The target is a PadR family DNA-binding transcriptional regulator from Actinomycetota, or possibly one domain of it.

Target sequence: MVRELNATAASLLGFLHEGPRTGWDLVGMTQRRIGKFWSITTSQVYRELAAMDRSGLVEAGESGPRDRKPYTITGAGRAAFAEWIDRDPGPENIRHPLLLTVAFGAHLPPERLREMLTAHREVHERQLAEYESVLAGGEPDEFGIATLEYGIRYERAALDWFDAVADRLPTDTTVER

Starting minibinder sequence: LFYFLASLFYSKEFIEIYMEMIDAIAEEIEENGGGTEEDYALLEAMMEILMELEEELDEFYNQ

Co-folded model of the target and the binder:
């Protein structure tokens, strides 16, 4: 009996449609292709490969160079993935620590809050530059471009917000709230 | 019975710590711009041990 796929297992099955891959190959693929919006660790990849091998969704091959075993998706694995991808993905679950802090910003000295906003703005600037570099490199297919474009538009809107919010915040402690 | 239950609890926590060790090693290799063949062989050996540990734990809880 096939267990319900989690997102990690499904992602690996998705990548394995392209041909046999080692666990290390799959770690790299998760980081490059979905890592910006879906966090998967190295141990999670191997844990799911073991579970999928036991349940017949993938097959481990003989060790190749560097003692690495390639994994190949099975017919059962393809069927499980097809069922998973056809389901409704559901709503996103957003937790935004900076916005939570800003919502209670009256409890912070104004200079402390500005420090946080400046530091976080820099993170978003770097993230946008990275996305733009990936786009310019031309590697993503049309679906990869679609997810990348989402990230670019998100980061640009975030940067616009950082610039706008600076004008709204108090500059000293004498302002009434 | 009590000692047996304590051993199972310890094994689950050990697996979690072991996963963190694996992830820390993998992250260090990434930060260094890659690793040696020995580094990757070690990491893959640790993954095989993880797979065995998970199988043992899974068999216990599903009996």
């Amino acid at each position: 009996m096939v267990r319900e796929l989690n997102a990690t297992a499904a992602s690996l099955l998705g990548f394995l449609h392209e041909g046999p891959r080692t666990g290390w190959d799959l770690v790299g693929m998760t980081q490059r292709r979905i890592g910006k919006f879906w966090s998967i660790t190295t141990s999670q990849v191997y844990r799911e490969l073991a579970a999928m091998d036991r349940s017949g969704l993938v097959e481990a091959g003989e060790s190749g160079p560097r003692d690495r075993k390639p994994y190949t998706i099975t017919g059962a694995g393809r069927a499980a993935f097809a069922e998973w991808i056809d389901r409704d993905p559901g709503p996103e679950n957003i937790r935004h620590p900076l916005l939570l802090t800003v919502a209670f910003g009256a409890h912070l000295p104004p200079e402390r809050l500005r420090e946080m906003l400046t530091a976080h703005r820099e993170v978003h600037e770097r993230q946008l530059a990275e996305y733009e570099s990936v786009l310019a490199g031309g590697e993503p297919d049309e679906f990869g471009i679609a997810t990348l474009e989402y990230g670019i538009r998100y980061e640009r809107a975030a940067l616009d917000w950082f610039d706008a919010v600076a004008d709204r915040l108090p500059t000293d402690t004498t302002v009434e709230r | 019975l009590f000692y047996f239950l304590a051993s199972l609890f310890y094994s689950k926590e050990f697996i979690e710590i072991y996963m963190e060790m694996i992830d820390a090693i993998a992250e260090e290799i990434e930060e260094n711009g890659g690793g040696t063949e020995e580094d990757y062989a070690l990491l893959e050996a640790m993954m095989e041990i993880l797979m065995e540990l998970e199988e043992e734990l899974d068999e216990f809880y599903n009996q």

Every structure and binding effect described here is computed, and none has been measured.

## Design 1: M51V and D58Y

Q: Are M51V and D58Y, both in the binder's second helix, bad news for predicted binding?

A: No, the news is neutral, and the starting design remains the running best. The smaller Val51 rests against target Ala50, as Met51 does. Binder Asp58 forms a salt bridge with target Arg54, whereas Tyr58 simply packs against that arginine. The salt bridge seems dispensable, at least in this pairing.

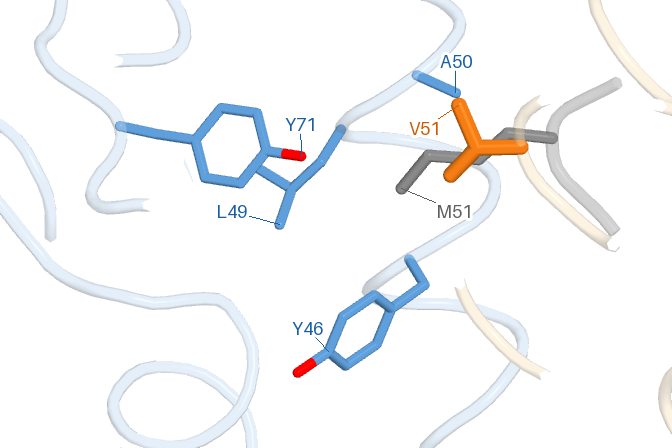
M51V beside target Tyr46, Leu49, Ala50 and Tyr71, with the old side chain gray, the new one orange and target residues blue. In every panel, a dashed line is a polar contact in that particular model; the text counts only contacts that most of the models share.

## Design 2: A26L and E55A

Q: Would A26L with E55A be a step backward for this binder?

A: Yes, predicted binding worsens, and neither mutation is kept. Ala26, in the first helix, sits against target Thr42, while Glu55, in the second, leans on target Arg54. The variant has no reliable pose. Leucine may crowd a space suited to alanine, but the shortened side chain at 55 could also be responsible.

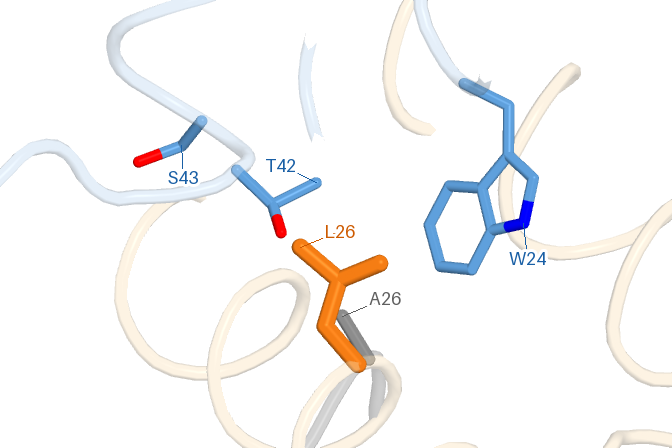
A26L laid onto the earlier design's pose, near target Trp24, Thr42 and Ser43.

## Design 3: E30H

Q: Where does the E30H variant stand relative to the running best in binding the target?

A: It is predicted to be level, so the running best is unchanged. Glu30, in the first helix, only grazes target Gln31, and His30 makes no lasting contact. Elsewhere, binder Met47 picks up target Trp24 and binder Leu50 picks up target Ser43, without evident benefit. Neither glutamate nor histidine seems to contribute much here.

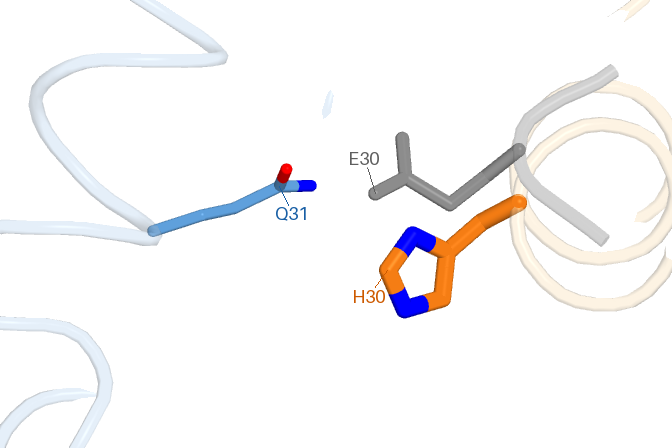
E30H next to target Gln31.

## Design 4: E44H

Q: After the E44H mutation, does binding to the target go down?

A: No, it stays about level in the prediction, and the mutation is not adopted. Glu44, in the second helix, only brushes target Tyr46, Asp67 and Arg68, so there may be little to lose at this stage. The variant's pose is uncertain, which leaves the histidine's contacts unknown.

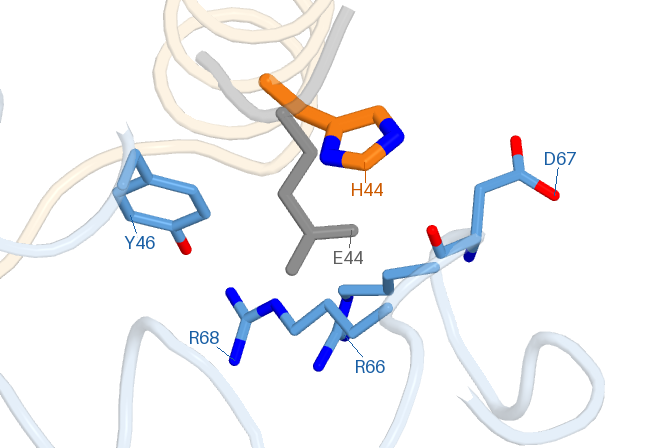
E44H near target Tyr46, Arg66, Asp67 and Arg68.

## Design 5: D23K and N62S

Q: Suppose D23K and N62S were introduced into the binder. What would happen to its binding?

A: It is predicted to weaken, and both are dropped. Asp23, in the first helix, hydrogen bonds to target Thr41 and Ser43 and to the backbone of Thr42 and Ser43. Asn62, near the binder's end, has no stable contact. The variant cannot be placed reliably, but D23K is the likelier cause, since a long, positive lysine cannot accept hydrogen bonds as a compact carboxylate does.

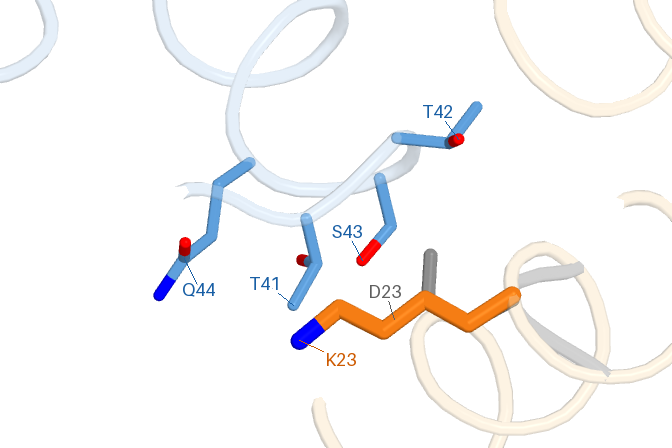
D23K laid onto the earlier design's pose, near target Thr41, Thr42, Ser43 and Gln44.

## Design 6: M19F and E30R

Q: Do M19F and E30R, both in the first helix, spell bad news for binding?

A: No, good news: predicted binding rises, and this becomes the running best. Phe19 covers target Ser43 and Arg47, as methionine does, but with a rigid ring. Where Glu30 only skims target Gln31, Arg30 lies against target Trp24 and Val27 and hydrogen bonds to the Trp24 backbone.

Binder Glu37 also gains a salt bridge to target Arg68, and binder Glu44 settles against target Tyr46, while binder Ile22, Met51 and Glu54 lose some packing. Arginine's reach is a plausible source of the gain, though the mutations arrive together and cannot be credited separately.

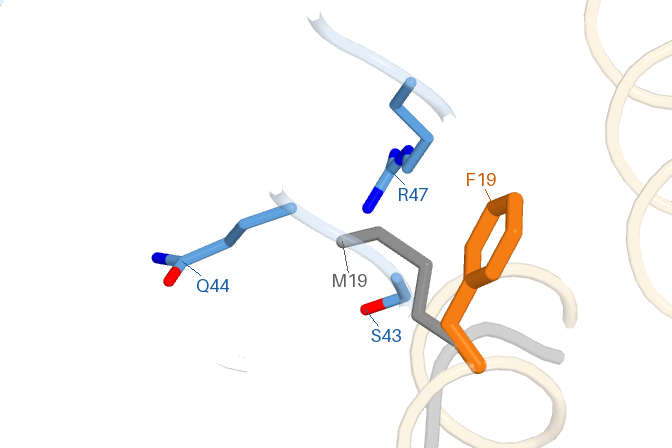
M19F beside target Ser43, Gln44 and Arg47.

## Design 7: D23V and Y40L

Q: Would D23V with Y40L set this binder back?

A: Yes, predicted binding worsens sharply, and neither is retained. Valine cannot make the side-chain hydrogen bonds that Asp23 forms with the target's Thr41 to Ser43 stretch. Leucine replaces Tyr40, a second-helix residue resting on target Trp24 and Arg68. No dependable pose emerges. Either mutation may hurt, although the result agrees with design 5 in suggesting that Asp23 matters.

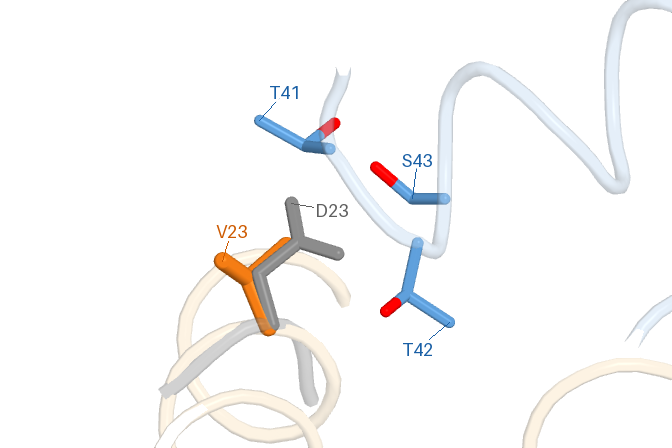
D23V laid onto the earlier design's pose, near target Thr41, Thr42 and Ser43.

## Design 8: Y40K

Q: How does the Y40K variant compare with the running best in binding the target?

A: It comes out ahead in the prediction and becomes the running best. Lys40 packs against target Trp24 and Arg68, as tyrosine does, despite bringing a positive charge close to that arginine. Binder Ile29 now reaches Trp24, Glu44 hydrogen bonds to the backbone of target Lys69, and Met51 regains target Ala50. Binder Ala26 lets go of Trp24, and Glu37 of target Arg66.

Perhaps lysine's long, flexible chain lies along the tryptophan while letting neighboring residues settle better. Its own contacts do not explain the gain.

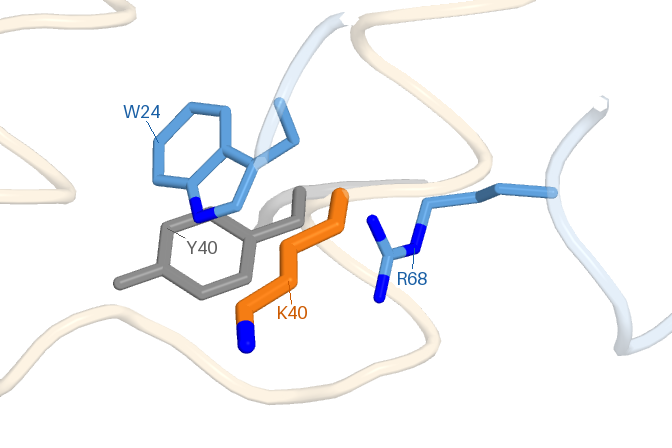
Y40K with target Trp24 and Arg68.

## Design 9: R30Y

Q: With R30Y in place, does binding to the target fall?

A: Yes, it is predicted to fall, so Arg30 stays. The arginine packs against target Trp24 and Val27 and hydrogen bonds to Gln31 and the Trp24 backbone. Tyr30 merely rests on target Gly28 and Gln31. Binder Ile29, Lys40 and Glu44 lose contacts too. This single mutation supports a role for Arg30, probably because it combines length with hydrogen-bond donors.

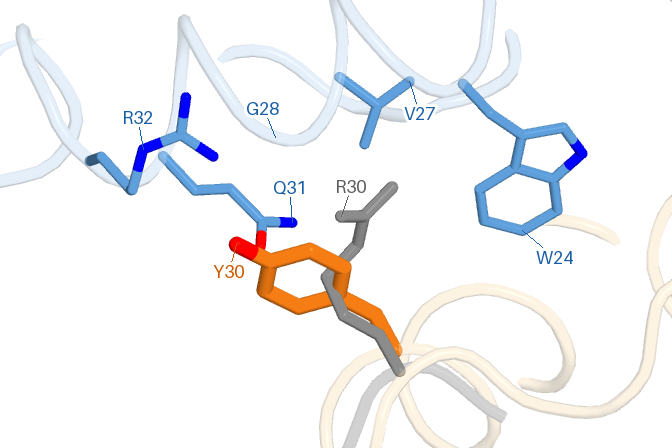
R30Y among target Trp24, Val27, Gly28, Gln31 and Arg32.

## Design 10: F19E and K40A

Q: Suppose the binder carried F19E and K40A. How would its binding respond?

A: It is expected to weaken greatly, and both are discarded. Glu19 trades phenylalanine's packing on target Arg47 for a salt bridge, and hydrogen bonds to target Ser43. However, binder Glu16 loses its own bridge to Arg47, and binder Asp23 loses its hydrogen bond to target Thr41. Ala40 still touches target Trp24 but falls short of Arg68. The new polar contacts may simply displace existing ones while packing shrinks, though each mutation's share is unknown.

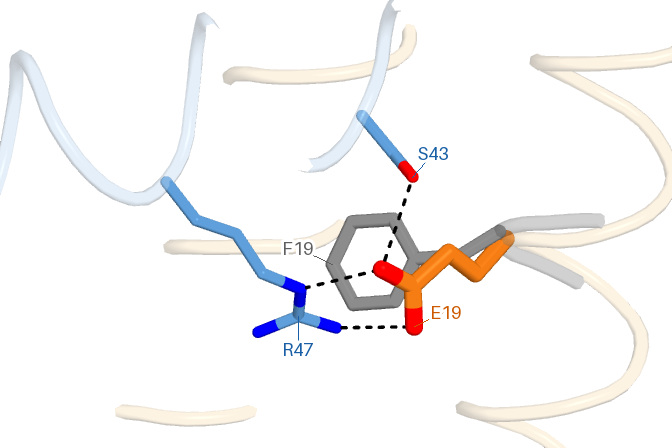
F19E beside target Ser43 and Arg47.

## Design 11: M47N

Q: Is M47N bad news for binding?

A: Yes, predicted binding suffers badly, and Met47 is kept. From the binder's second helix, this methionine spreads over target Thr42, Ser43 and Tyr46. The asparagine variant has no trustworthy pose. A short, polar amide probably cannot fill that space and is costly to bury without hydrogen-bond partners.

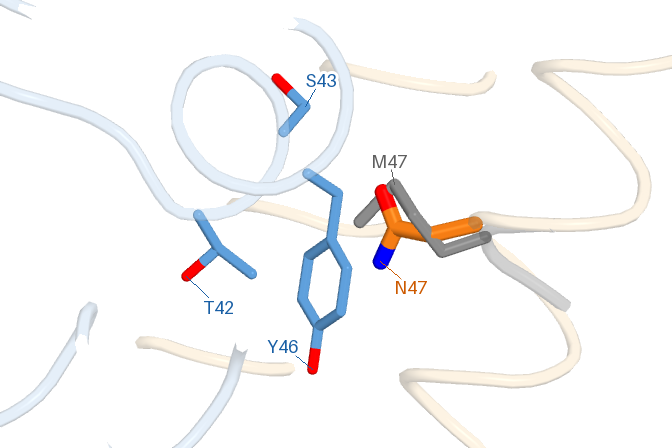
M47N near target Thr42, Ser43 and Tyr46.

## Design 12: E48R and E54R

Q: Would E48R with E54R be a step backward?

A: Yes, a large one in the prediction, so the glutamates stay. Along the second helix, binder Glu48 forms a salt bridge with target Lys69, and binder Glu54 with target Arg47. The arginines put positive charge beside those same positive residues. Turning attraction into repulsion is the likely explanation, although the pair does not reveal which site matters more.

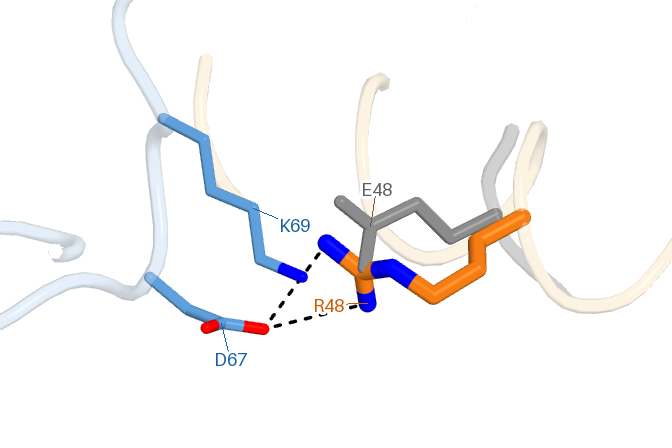
E48R near target Asp67 and Lys69.

## Design 13: F19S and E44W

Q: Where does a variant with F19S and E44W stand against the running best?

A: Far behind in predicted binding, and it is set aside. Serine removes the ring that covers target Ser43 and Arg47. Tryptophan replaces Glu44, which by now packs against target Tyr46 and Arg68 and hydrogen bonds to the Lys69 backbone. With no reliable pose to inspect, a gap at 19 and crowding at 44 are both plausible causes.

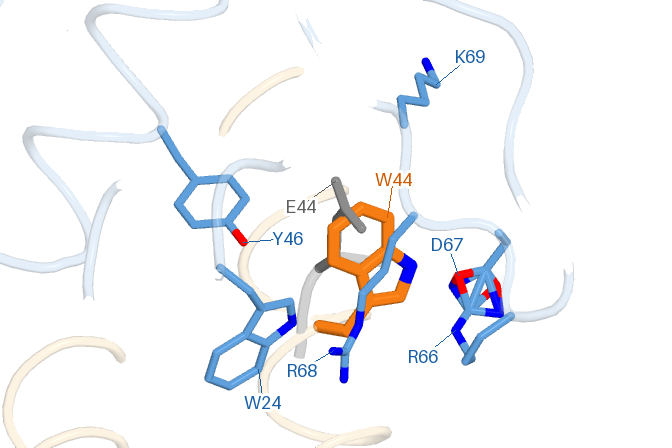
E44W among target Trp24, Tyr46 and the loop from Arg66 to Lys69.

## Design 14: E27L and R30Q

Q: After E27L and R30Q, does binding to the target go down?

A: Yes, the prediction has it going down, and neither is carried forward. Binder position 27, in the first helix, has no persistent target contact as glutamate or leucine. Gln30 still touches target Trp24 but lacks arginine's hydrogen bonds and its packing on Val27. As in design 9, binder Ile29 and Glu44 also lose contacts. The shorter side chain at 30 is the likelier cause.

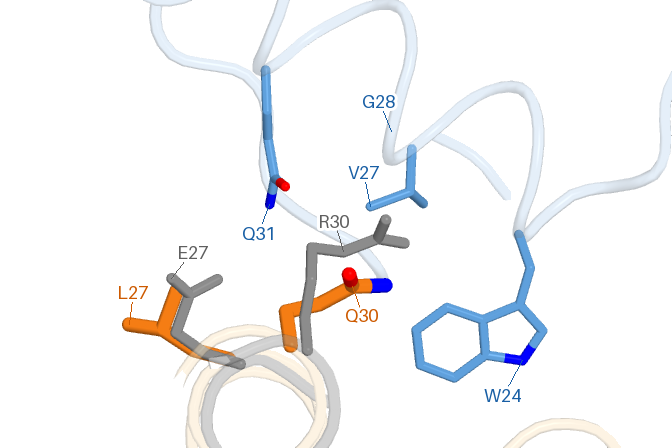
R30Q and E27L, with target Trp24, Val27, Gly28 and Gln31.

## Design 15: M47Y

Q: Suppose M47Y were introduced. What would happen to binding?

A: Little change is predicted, and the running best keeps methionine. Tyr47 covers the same target residues, Thr42, Ser43 and Tyr46. Binder Asp23 loses its hydrogen bond to target Thr41, Arg30 its bond to target Gln31, and Ala26 its packing on Thr42. Taken with M47N, this suggests that the position needs a large, mostly nonpolar side chain, with some freedom in shape.

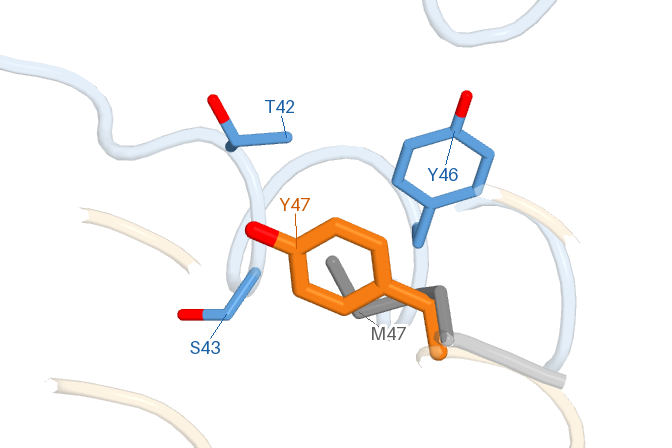
M47Y against target Thr42, Ser43 and Tyr46.

## Design 16: K40E and A41G

Q: Are the neighboring mutations K40E and A41G bad news for binding?

A: Yes, predicted binding suffers heavily, and both are dropped. Glu40 removes the like-charge pairing with target Arg68 and hydrogen bonds to target Trp24, yet it no longer packs against Arg68 or forms a salt bridge there. Gly41 loses alanine's faint contact with Arg68, while binder Ile29 and Met51 lose packing. Glycine may also loosen the helix, so the charge reversal cannot be blamed alone.

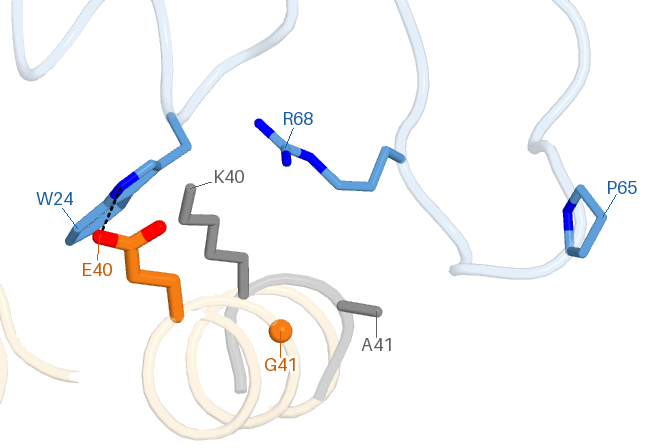
K40E and A41G near target Trp24, Pro65 and Arg68.

## Design 17: I22V and A41N

Q: Would I22V with A41N move this binder backward?

A: No, it is a predicted step forward and becomes the running best. Binder position 22, in the first helix, has no consistent target contact before or after. Where Ala41 only grazes target Arg68, Asn41 hydrogen bonds to it, packs against target Arg66 and bonds to the Arg66 backbone. Binder Glu37 adds a backbone hydrogen bond with Arg68. An amide can both donate and accept hydrogen bonds, which suits this polar loop. A41N therefore probably drives the gain, though it is not tested alone.

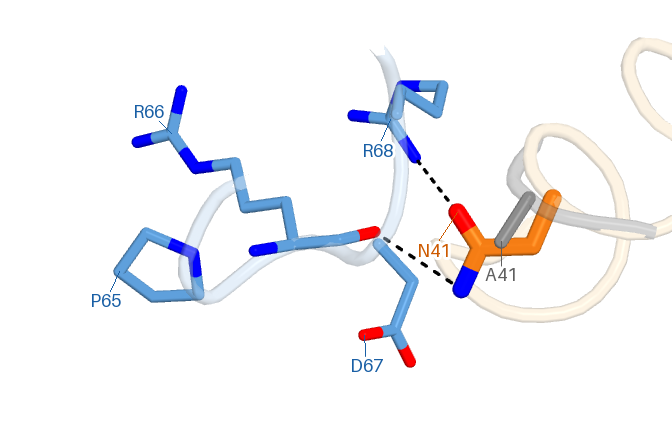
A41N beside target Pro65, Arg66, Asp67 and Arg68.

## Design 18: K40I and E44R

Q: How does a variant with K40I and E44R compare with the running best?

A: It is predicted to lie far behind, and neither is kept. Ile40 retains target Trp24 but loses Arg68. Arg44 gains a salt bridge and a backbone hydrogen bond with target Asp67. It gives up glutamate's hydrogen bonds to target Tyr46 and the Lys69 backbone, along with its packing on Arg68. Binder Arg30 also stops packing against Trp24 and Val27. The new salt bridge apparently cannot repay these losses, whichever mutation causes them.

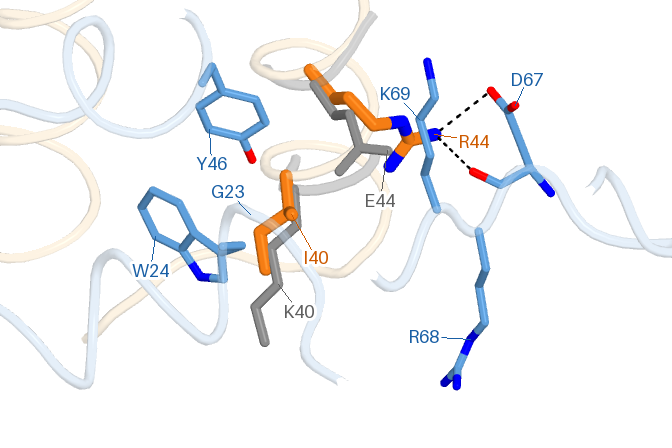
E44R and K40I near target Trp24, Tyr46, Asp67, Arg68 and Lys69.

## Design 19: F2L

Q: Does binding to the target drop after F2L?

A: No, it is predicted to stay level, and the running best is unchanged. Position 2 lies at the start of the binder's first helix, where neither phenylalanine nor leucine holds a contact with the target. The swap presumably has little to act on.

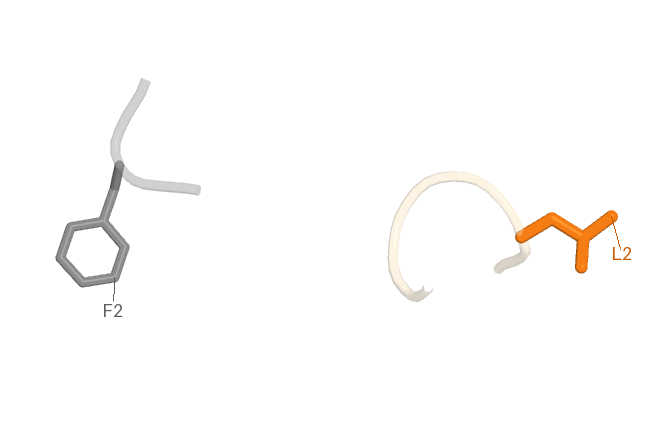
F2L with the old binder laid onto the new pose, and no target residue close enough to draw.

## What this target wants from a binder

The overall best is design 17, which carries M19F, I22V, E30R, Y40K and A41N. Its predicted binding is far better than the starting design's, and its interface is modelled with confidence.

Final sequence: LFYFLASLFYSKEFIEIYFEMVDAIAEEIRENGGGTEEDKNLLEAMMEILMELEEELDEFYNQ

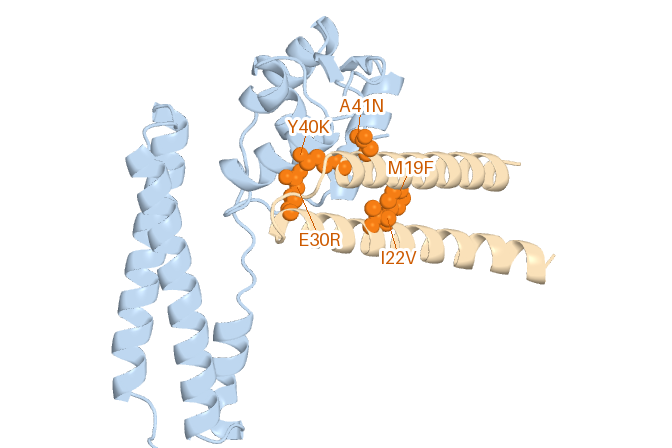
The final complex, with the target pale blue, the binder pale orange and side chains that differ from the start as orange spheres.

Around target Thr42, Ser43 and Tyr46, the predictions favor binder Asp23 for hydrogen bonding, surrounded by close packing: phenylalanine or a similarly large nonpolar residue at 19, a small alanine at 26, and methionine or tyrosine at 47. Binder Met51 extends this surface to target Ala50.

At target Trp24, they favor long, flexible, positive side chains at binder positions 30 and 40, with Ile29 and Leu43 packing alongside. Arg30 outperforms tyrosine, and Lys40 does so too, even with target Arg68 nearby.

At the target's Arg66 to Lys69 loop, they favor hydrogen-bonding and acidic partners: binder Asn41, Glu37, Glu44 and Glu48. Binder Glu16 and Glu54 similarly complement target Arg47.

The predictions argue against asparagine at 47 and against replacing Arg30. With less certainty, because these mutations come in pairs, they also disfavor losing Asp23, enlarging Ala26, putting small or acidic residues at 19, shortening Lys40, placing tryptophan or arginine at 44, and making 48 and 54 positive. A new salt bridge does not appear worth having when it costs established packing and hydrogen bonds.